# Reshaping a minibinder against a bacterial toxin

The starting design is an 80-residue minibinder that rests two helices, the loop between them and part of a strand against its target, a toxin from Pseudomonadota (possibly a single domain of it).

Target sequence: MKAIFFETTSFSATVHDYLVEDEYRRMQNHLIAHPEVRTVMPRTGGFRKMRWQDGRRSKGKGGGLRVIYYWLATECQFWMFAIYDKDELENLTRDQEKALERAISHELKLRGVI

Starting design: MKKEKYYILQKQLILEKDGTYTIIIKLLNLETKEETEFTYDVEAKTRKEAGKKMYKIVQELNKKYKIEGLDGMPIDDLLQ

Predicted structure:
């Protein structure tokens, strides 16, 4: 399967703080191989959360990265939204979930997907 | 206080021959449908640096306007 990766500006600014190019490429390949394995974040309009481990970027906070993304299966597109250390965000609030849902719905409408 | 609403149609990082990056951001005004393109010559020599500069530019746009879509979301509220 071939897929296109879009990055939000926030994701582009932060991903290389956590992952070197080879690790990011491996993460992209993992997503391509397993596009629907991760649980959809409820009430976000379809965003998914994935754990990713990279020992070279440990901050001494227990390790582990979280990646929030959207998989648009009809277009074979991954929309990379955020990457962060798991100790910084565990659960979204109800308002944050609604904000993600509104934003992805608006984004898809503007692009002519829905 | 009503801000004009824009959508970012395009974000490009172009690696120039001298090894630096040019940033191109194209905006769509959601009320008038007017498209406006901004070009930024940045002294960044890596994609990482260029990406951080693009993020700062988008943050400044979001202070002046309302950026719709995923680039308009306050990521700090989600992380902290």
């Amino acid at each position: 399967m071939k897929a296109i990766f879009f990055e939000t500006t926030s994701f582009s600014a932060t991903v290389h703080d956590y992952l070197v190019e080879d690790e990011y490429r491996r993460m992209q390949n993992h997503l391509i191989a397993h596009p629907e394995v991760r649980t959809v974040m409820p009430r976000t309009g379809g965003f998914r959360k994935m754990r990713w481990q990279d020992g070279r970027r440990s901050k001494g906070k227990g390790g582990g990265l979280r990646v929030i993304y959207y998989w648009l299966a009809t277009e074979c597109q991954f929309w990379m939204f955020a990457i962060y250390d798991k100790d910084e965000l565990e659960n979204l609030t109800r308002d944050q979930e609604k904000a993600l849902e509104r934003a992805i719905s608006h984004e898809l409408k503007l692009r002519g997907v829905i | 206080m009503k801000k004009e609403k824009y959508y970012i149609l395009q974000k490009q990082l172009i690696l120039e021959k001298d090894g630096t990056y040019t940033i191109i951001i194209k905006l769509l005004n959601l009320e008038t449908k007017e498209e406006t393109e901004f070009t930024y010559d940045v002294e960044a020599k890596t994609r990482k640096e260029a990406g951080k500069k693009m993020y700062k530019i988008v943050q400044e746009l979001n202070k002046k306007y309302k950026i719709e879509g995923l680039d308009g979301m306050p990521i700090d509220d989600l992380l902290q």

The binder's first helix lies along target residues T9 to D17. The loop that follows reaches a hydrophobic patch around target F47, W79 and F81, and the second helix extends toward target Y84 and Q96.

Every structure and binding change here is a computed prediction, not an experimental observation. Each variant applies one or more swaps to the reference, the best design so far, and replaces it only if predicted to bind better. Swaps always name binder residues.

## 1. K11->M + R47->E

On the first strand, K11 hydrogen-bonds to target T9 and the backbone of E7. On the first helix, R47 forms a salt bridge with target E7. What is the binding outcome of replacing both?

Predicted binding is impaired, and no reliable pose emerges. Methionine cannot donate lysine's hydrogen bonds, and glutamate may repel target E7, so either swap could be responsible.

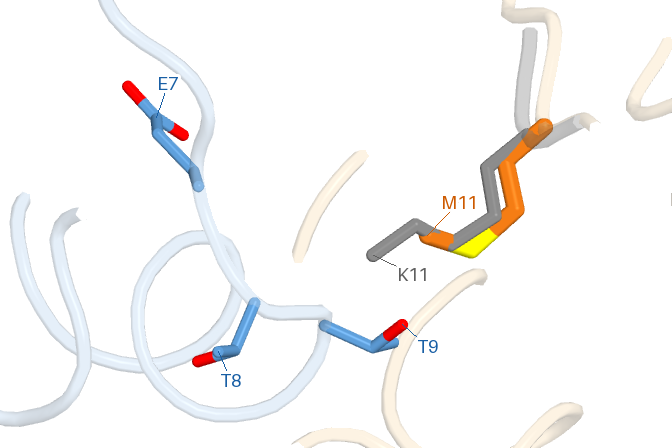
K11->M overlaid on the reference pose near target E7, T8 and T9, with the old side chain gray, the new one orange and target residues blue. These views use one predicted model apiece and draw its polar contacts as dashes; only those that persist from model to model count as bonds in the text.

## 2. G51->N + G69->R + L70->H + M73->D

G51 and G69 graze target A13 and E107, respectively. In the loop, L70 nestles against target T8, F47, W79, F81 and A103, and M73 against target F81, A99, L100 and A103. Does this variant outperform the reference?

No, it is predicted to underperform badly, with no dependable placement. Polar groups on a hydrophobic patch are a plausible cause, though the four swaps cannot be separated.

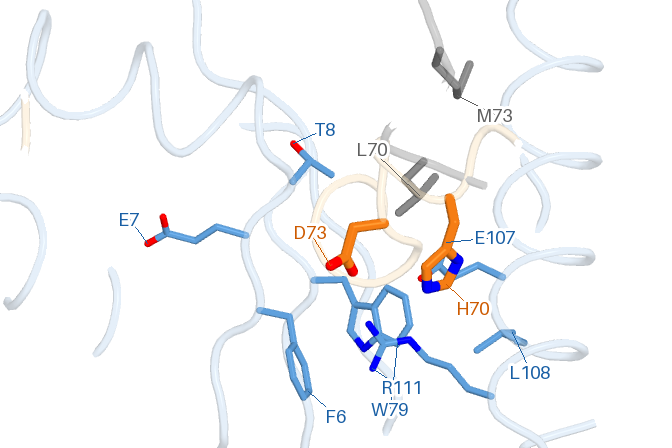
L70->H + M73->D overlaid on the reference pose, with target T8, W79, E107 and R111.

## 3. K11->T + L70->K + D71->Y + M73->Y

K11 and the loop residue D71 both hydrogen-bond to target T9, while L70 and M73 cover the hydrophobic patch. Is binding better after these swaps, or not?

It is predicted to be far worse, and the binder's position is uncertain. Disturbing hydrogen bonds and packing together probably leaves too little to hold it.

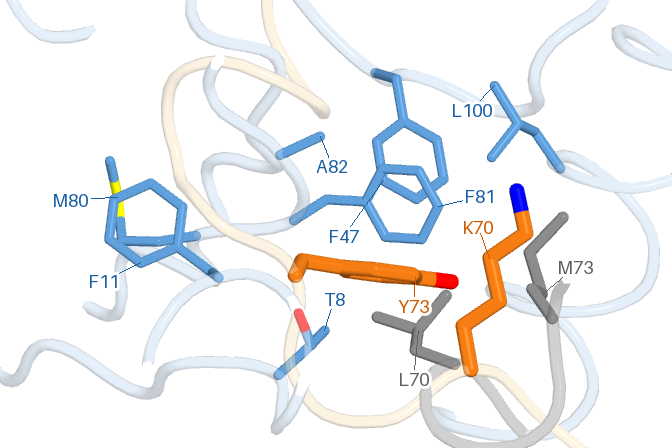
M73->Y + L70->K overlaid on the reference pose, with target T8, F47, F81 and L100.

## 4. G51->A + L78->F

G51, in the first helix, just reaches target A13. L78, in the second, leans on target F81 and Q96. Does this pair weaken or strengthen binding?

It strengthens predicted binding, and the variant becomes the reference. A51 meets target S12, while F78 keeps leucine's partners and adds target L92 and L100. The ring probably fills this surface more fully, and alanine generally steadies a helix, so both may contribute.

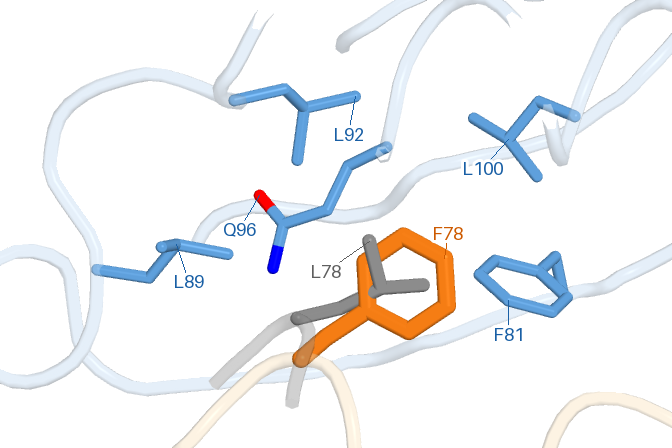
L78->F among target F81, L89, L92, Q96 and L100.

## 5. K11->N + K52->I + L70->H + F78->I

K11 contacts target E7 and T9, and K52, in the first helix, holds target A13 and D17. L70 and F78 supply hydrophobic packing. True or false: these swaps change binding very little?

False; predicted binding deteriorates sharply. There is no trustworthy pose to inspect, but disrupting several separate anchors at once is the likely cause.

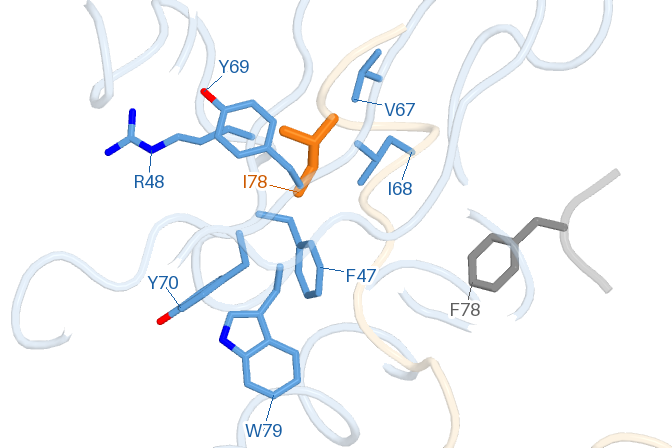
F78->I overlaid on the reference pose, with target F47, I68 and W79.

## 6. E68->D

The loop residue E68 hydrogen-bonds to target H106. How does binding fare when it is shortened by one carbon?

Predicted binding is impaired. D68 still bonds to target H106 and also packs against it, but binder I75 loses its backbone hydrogen bond to target S10. The shorter side chain may tug the loop out of place; the local contacts alone do not explain the loss.

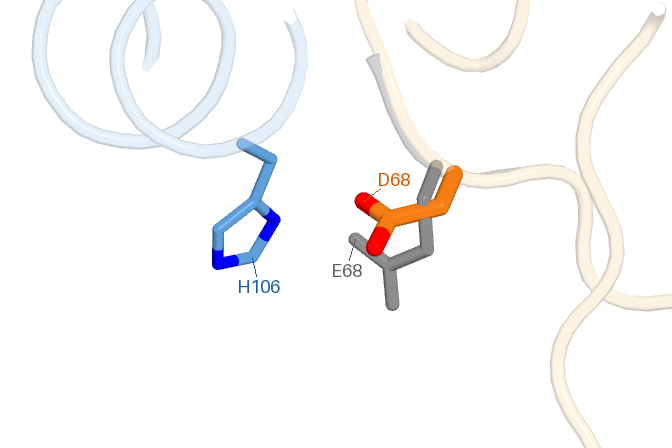
E68->D beside target H106.

## 7. I75->E + F78->V

In the second helix, I75 touches target S10 and A82, and F78 spans target F81, L92, Q96 and L100. Does this variant bind better than the reference?

No, it is predicted to underperform. E75 hydrogen-bonds to target S10 but leaves A82, and V78 no longer reaches target L92. Reduced hydrophobic coverage is a reasonable explanation.

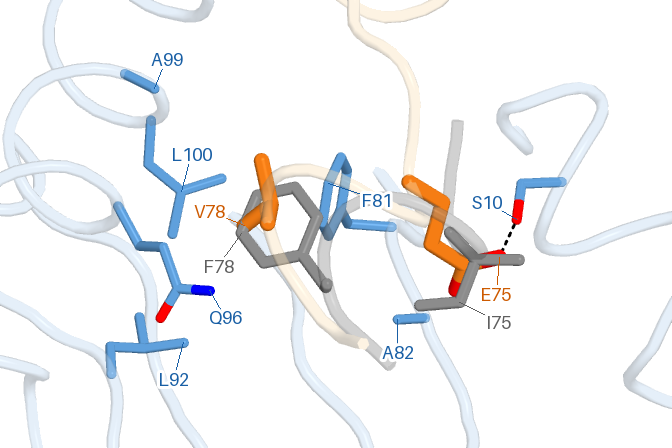
F78->V + I75->E with target S10, F81, A82, L92 and L100.

## 8. L70->M + F78->I

L70 sits against target T8, F47, W79 and A103, while F78 reaches from target F81 to L92. Is binding better with these hydrophobic replacements, or not?

The prediction is much worse. M70 trades target A103 for F81, I78 loses target L92, and hydrogen bonds to target H106 and S10 disappear elsewhere. Shape appears to matter as well as hydrophobicity.

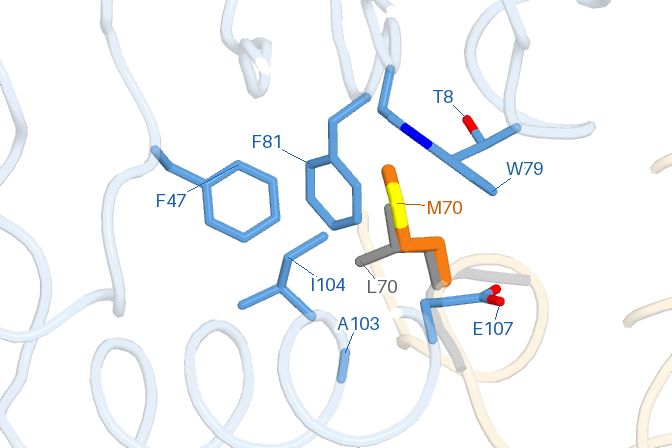
L70->M among target T8, F47, W79, F81 and A103.

## 9. K48->R + F78->Q

In the first helix, K48 lies against target H16 and forms a salt bridge with target D17. F78 covers target F81, L92, Q96 and L100. Do these swaps weaken or strengthen binding?

They greatly weaken predicted binding. R48 preserves lysine's contacts, whereas Q78 retains only target Q96. That makes the missing ring the likelier cause.

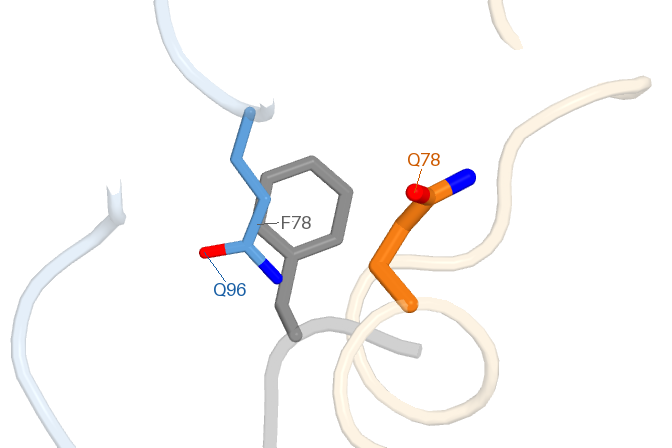
F78->Q beside target Q96, with the reference binder overlaid on the new pose.

## 10. M54->T + L70->K

M54, in the first helix, rests on target T9. L70 occupies the hydrophobic patch and makes a backbone hydrogen bond to target E107. True or false: this pair changes binding very little?

True, as modelled, so the reference stays. Both positions lose their packing, though the backbone bond survives. The binder shifts, bringing its I8, L9 and Q10 to target F6, Q77 and I4, respectively. These new contacts may compensate, so the result does not show that lysine suits the original patch.

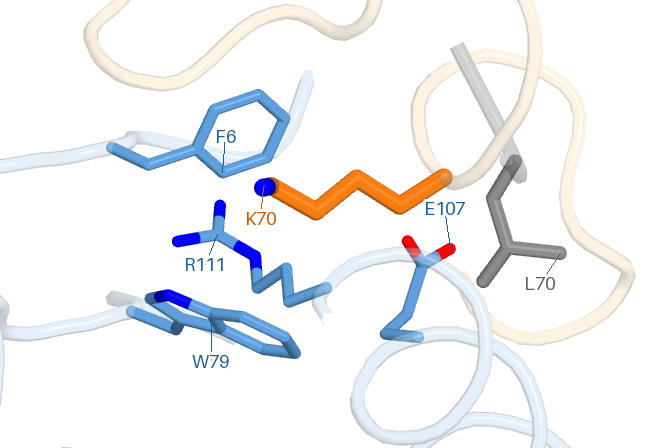
L70->K with target F6, W79, E107 and R111, the reference binder overlaid on the new pose.

## 11. L30->E + F78->V

L30, in another loop, touches target L110, and F78 lies across target F81, L92, Q96 and L100. What happens to binding when both change?

Predicted binding is severely impaired. E30 makes no lasting contact, V78 only brushes target L89, and hydrogen bonds to target H106, E107 and R111 vanish. Valine packs less here than in variant 7, suggesting that its fit depends on the accompanying swap.

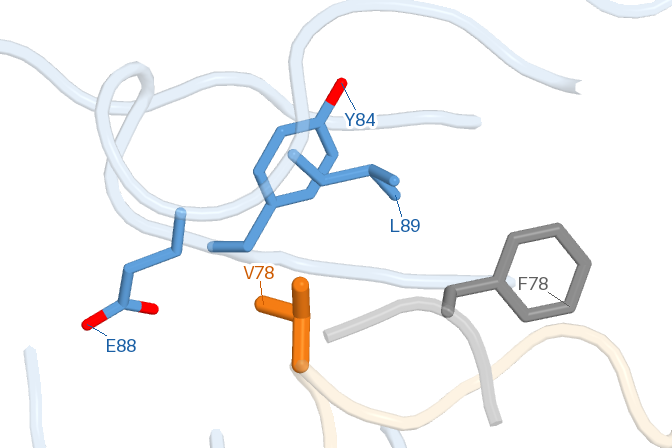
F78->V with target Y84, E88 and L89, the reference binder overlaid on the new pose.

## 12. R47->Y

R47 pairs with target E7 in the starting design but has no stable partner in the current reference. Does a tyrosine variant outperform that reference?

Yes, it is predicted to, and it becomes the new reference. Y47 lightly touches target H16. Farther away, binder F78 gains a backbone hydrogen bond to target Q96, and binder L79 meets target L89. The binder may seat better overall, since the local contact explains little.

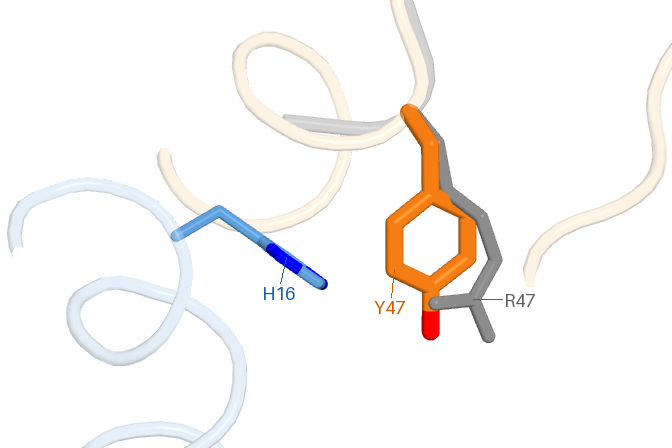
R47->Y beside target H16.

## 13. Y6->K + K17->E + M73->I + P74->L

All four sit in loops. Y6 and K17 have no steady target partner, M73 covers target F81, A99, L100 and A103, and P74 skims target S10. Is binding better after these swaps, or not?

Far better, by prediction, and all four carry forward into the reference. I73 keeps methionine's partners, L74 grazes target T9 and S10, E17 stays clear, and K6 approaches the like-charged target R102.

Elsewhere, binder E68 gains a salt bridge with target R102, and binder I8 settles on target H106 and L110 as binder Y7 leaves target E107 and L110. This rearrangement may explain the gain, but no single swap can take the credit.

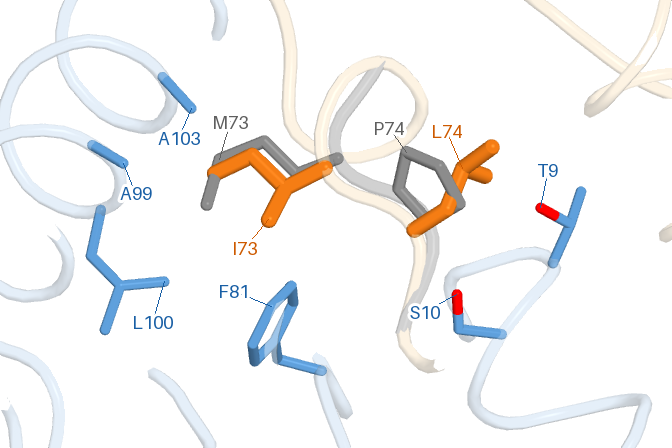
M73->I + P74->L with target T9, S10, F81, A99, L100 and A103.

## 14. K11->E + L30->I + Y55->T + L74->K

K11 contacts target E7, T8 and T9, and Y55, in the first helix, covers target T9, S10 and A13. L30 brushes target H106, and L74 brushes target T9 and S10. Does this set weaken or strengthen binding?

It weakens predicted binding greatly, leaving no convincing pose. Placing an acid near target E7 and removing the tyrosine ring are both plausible causes.

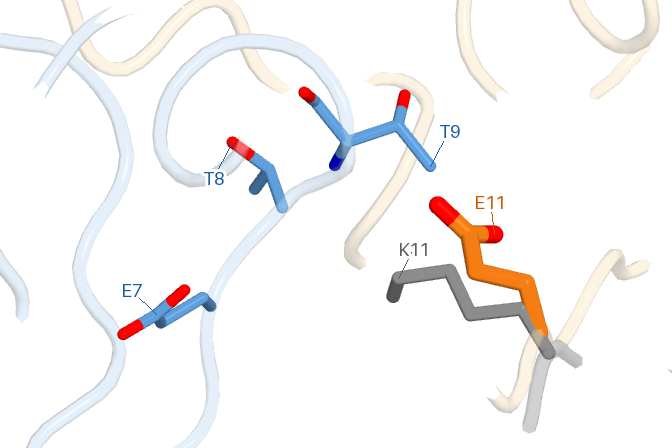
K11->E overlaid on the reference pose near target E7, T8 and T9.

## 15. D71->L

D71 sits against target T9 and hydrogen-bonds to both its backbone and its side chain. True or false: the similarly shaped leucine changes binding very little?

False; predicted binding deteriorates steeply, and the binder cannot be placed reliably. Leucine's side chain accepts no hydrogen bonds, so this lone swap suggests that those bonds anchor the loop.

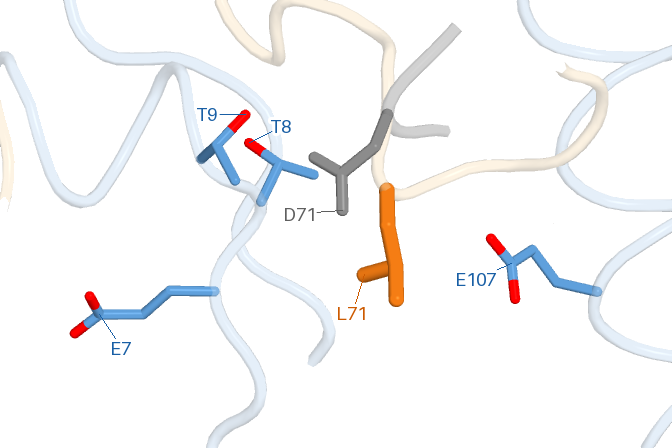
D71->L overlaid on the reference pose near target E7, T8, T9 and E107.

## 16. K6->Y + Q10->E + N62->K + L70->F

K6 lies near target R102, Q10 on the first strand skims target L110, and N62 on the first helix has no steady contact. L70 fits against target T8, F47, W79 and A103. Does this variant outperform the reference?

No, it is predicted to fall far short. F70 adds packing with target M80, F81 and E107 but loses A103, and the other new residues make no lasting contact. Binder Y7 returns to the target as binder I8 withdraws. Partly undoing the rearrangement of variant 13 may be costly, as may the bulkier ring.

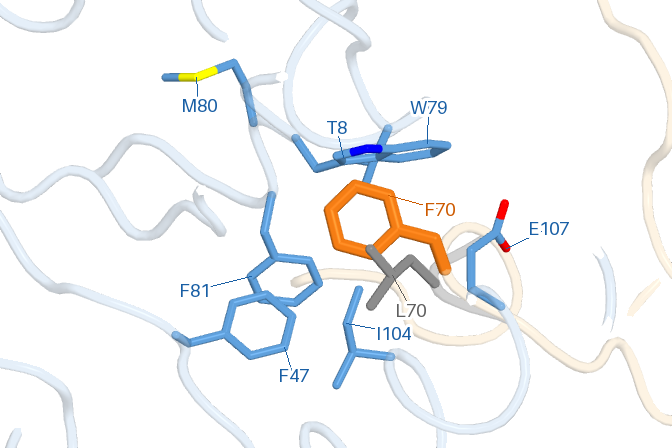
L70->F among target T8, F47, W79, M80, F81 and E107.

## What this target wants from a binder

The best design is variant 13, predicted to bind far better than the start, with a confidently modelled interface. It carries Y6->K + K17->E + R47->Y + G51->A + M73->I + P74->L + L78->F.

Final design: MKKEKKYILQKQLILEEDGTYTIIIKLLNLETKEETEFTYDVEAKTYKEAAKKMYKIVQELNKKYKIEGLDGILIDDFLQ

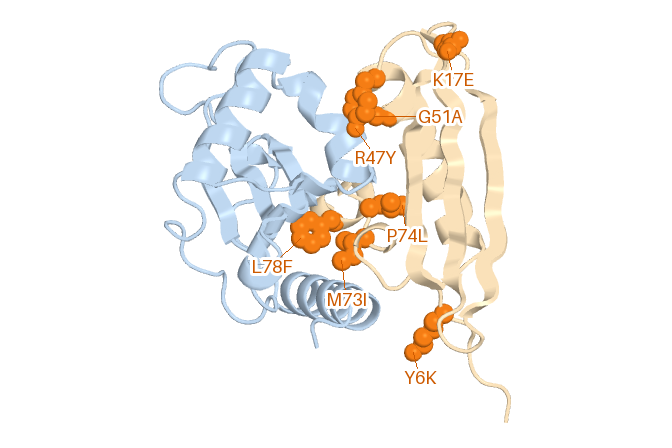
The final complex, with the target pale blue, the binder pale orange and side chains that differ from the start as orange spheres.

Around target E7 to T9, the predictions favor hydrogen-bonding partners, most clearly aspartate at binder position 71. Binder K11 also seems worth keeping, though it changes only alongside other swaps. On the first helix they favor tyrosine at 47, which in the final model bonds to target E7 and S12. Binder A51 and Y55 add packing, and binder K48 and K52 pair with target D17.

On the target's hydrophobic surface, the favored binder set is leucine at 70, isoleucine at 73 and 75, and phenylalanine at 78. At the edge, glutamate at binder position 68 reaches target R102 and H106.

The predictions argue against making binder D71 hydrophobic or shortening binder E68. Every variant that gives up binder F78 also fares worse, although each carries other swaps. No replacement of binder L70 comes with a predicted gain, and the only one that breaks even comes with a shifted pose.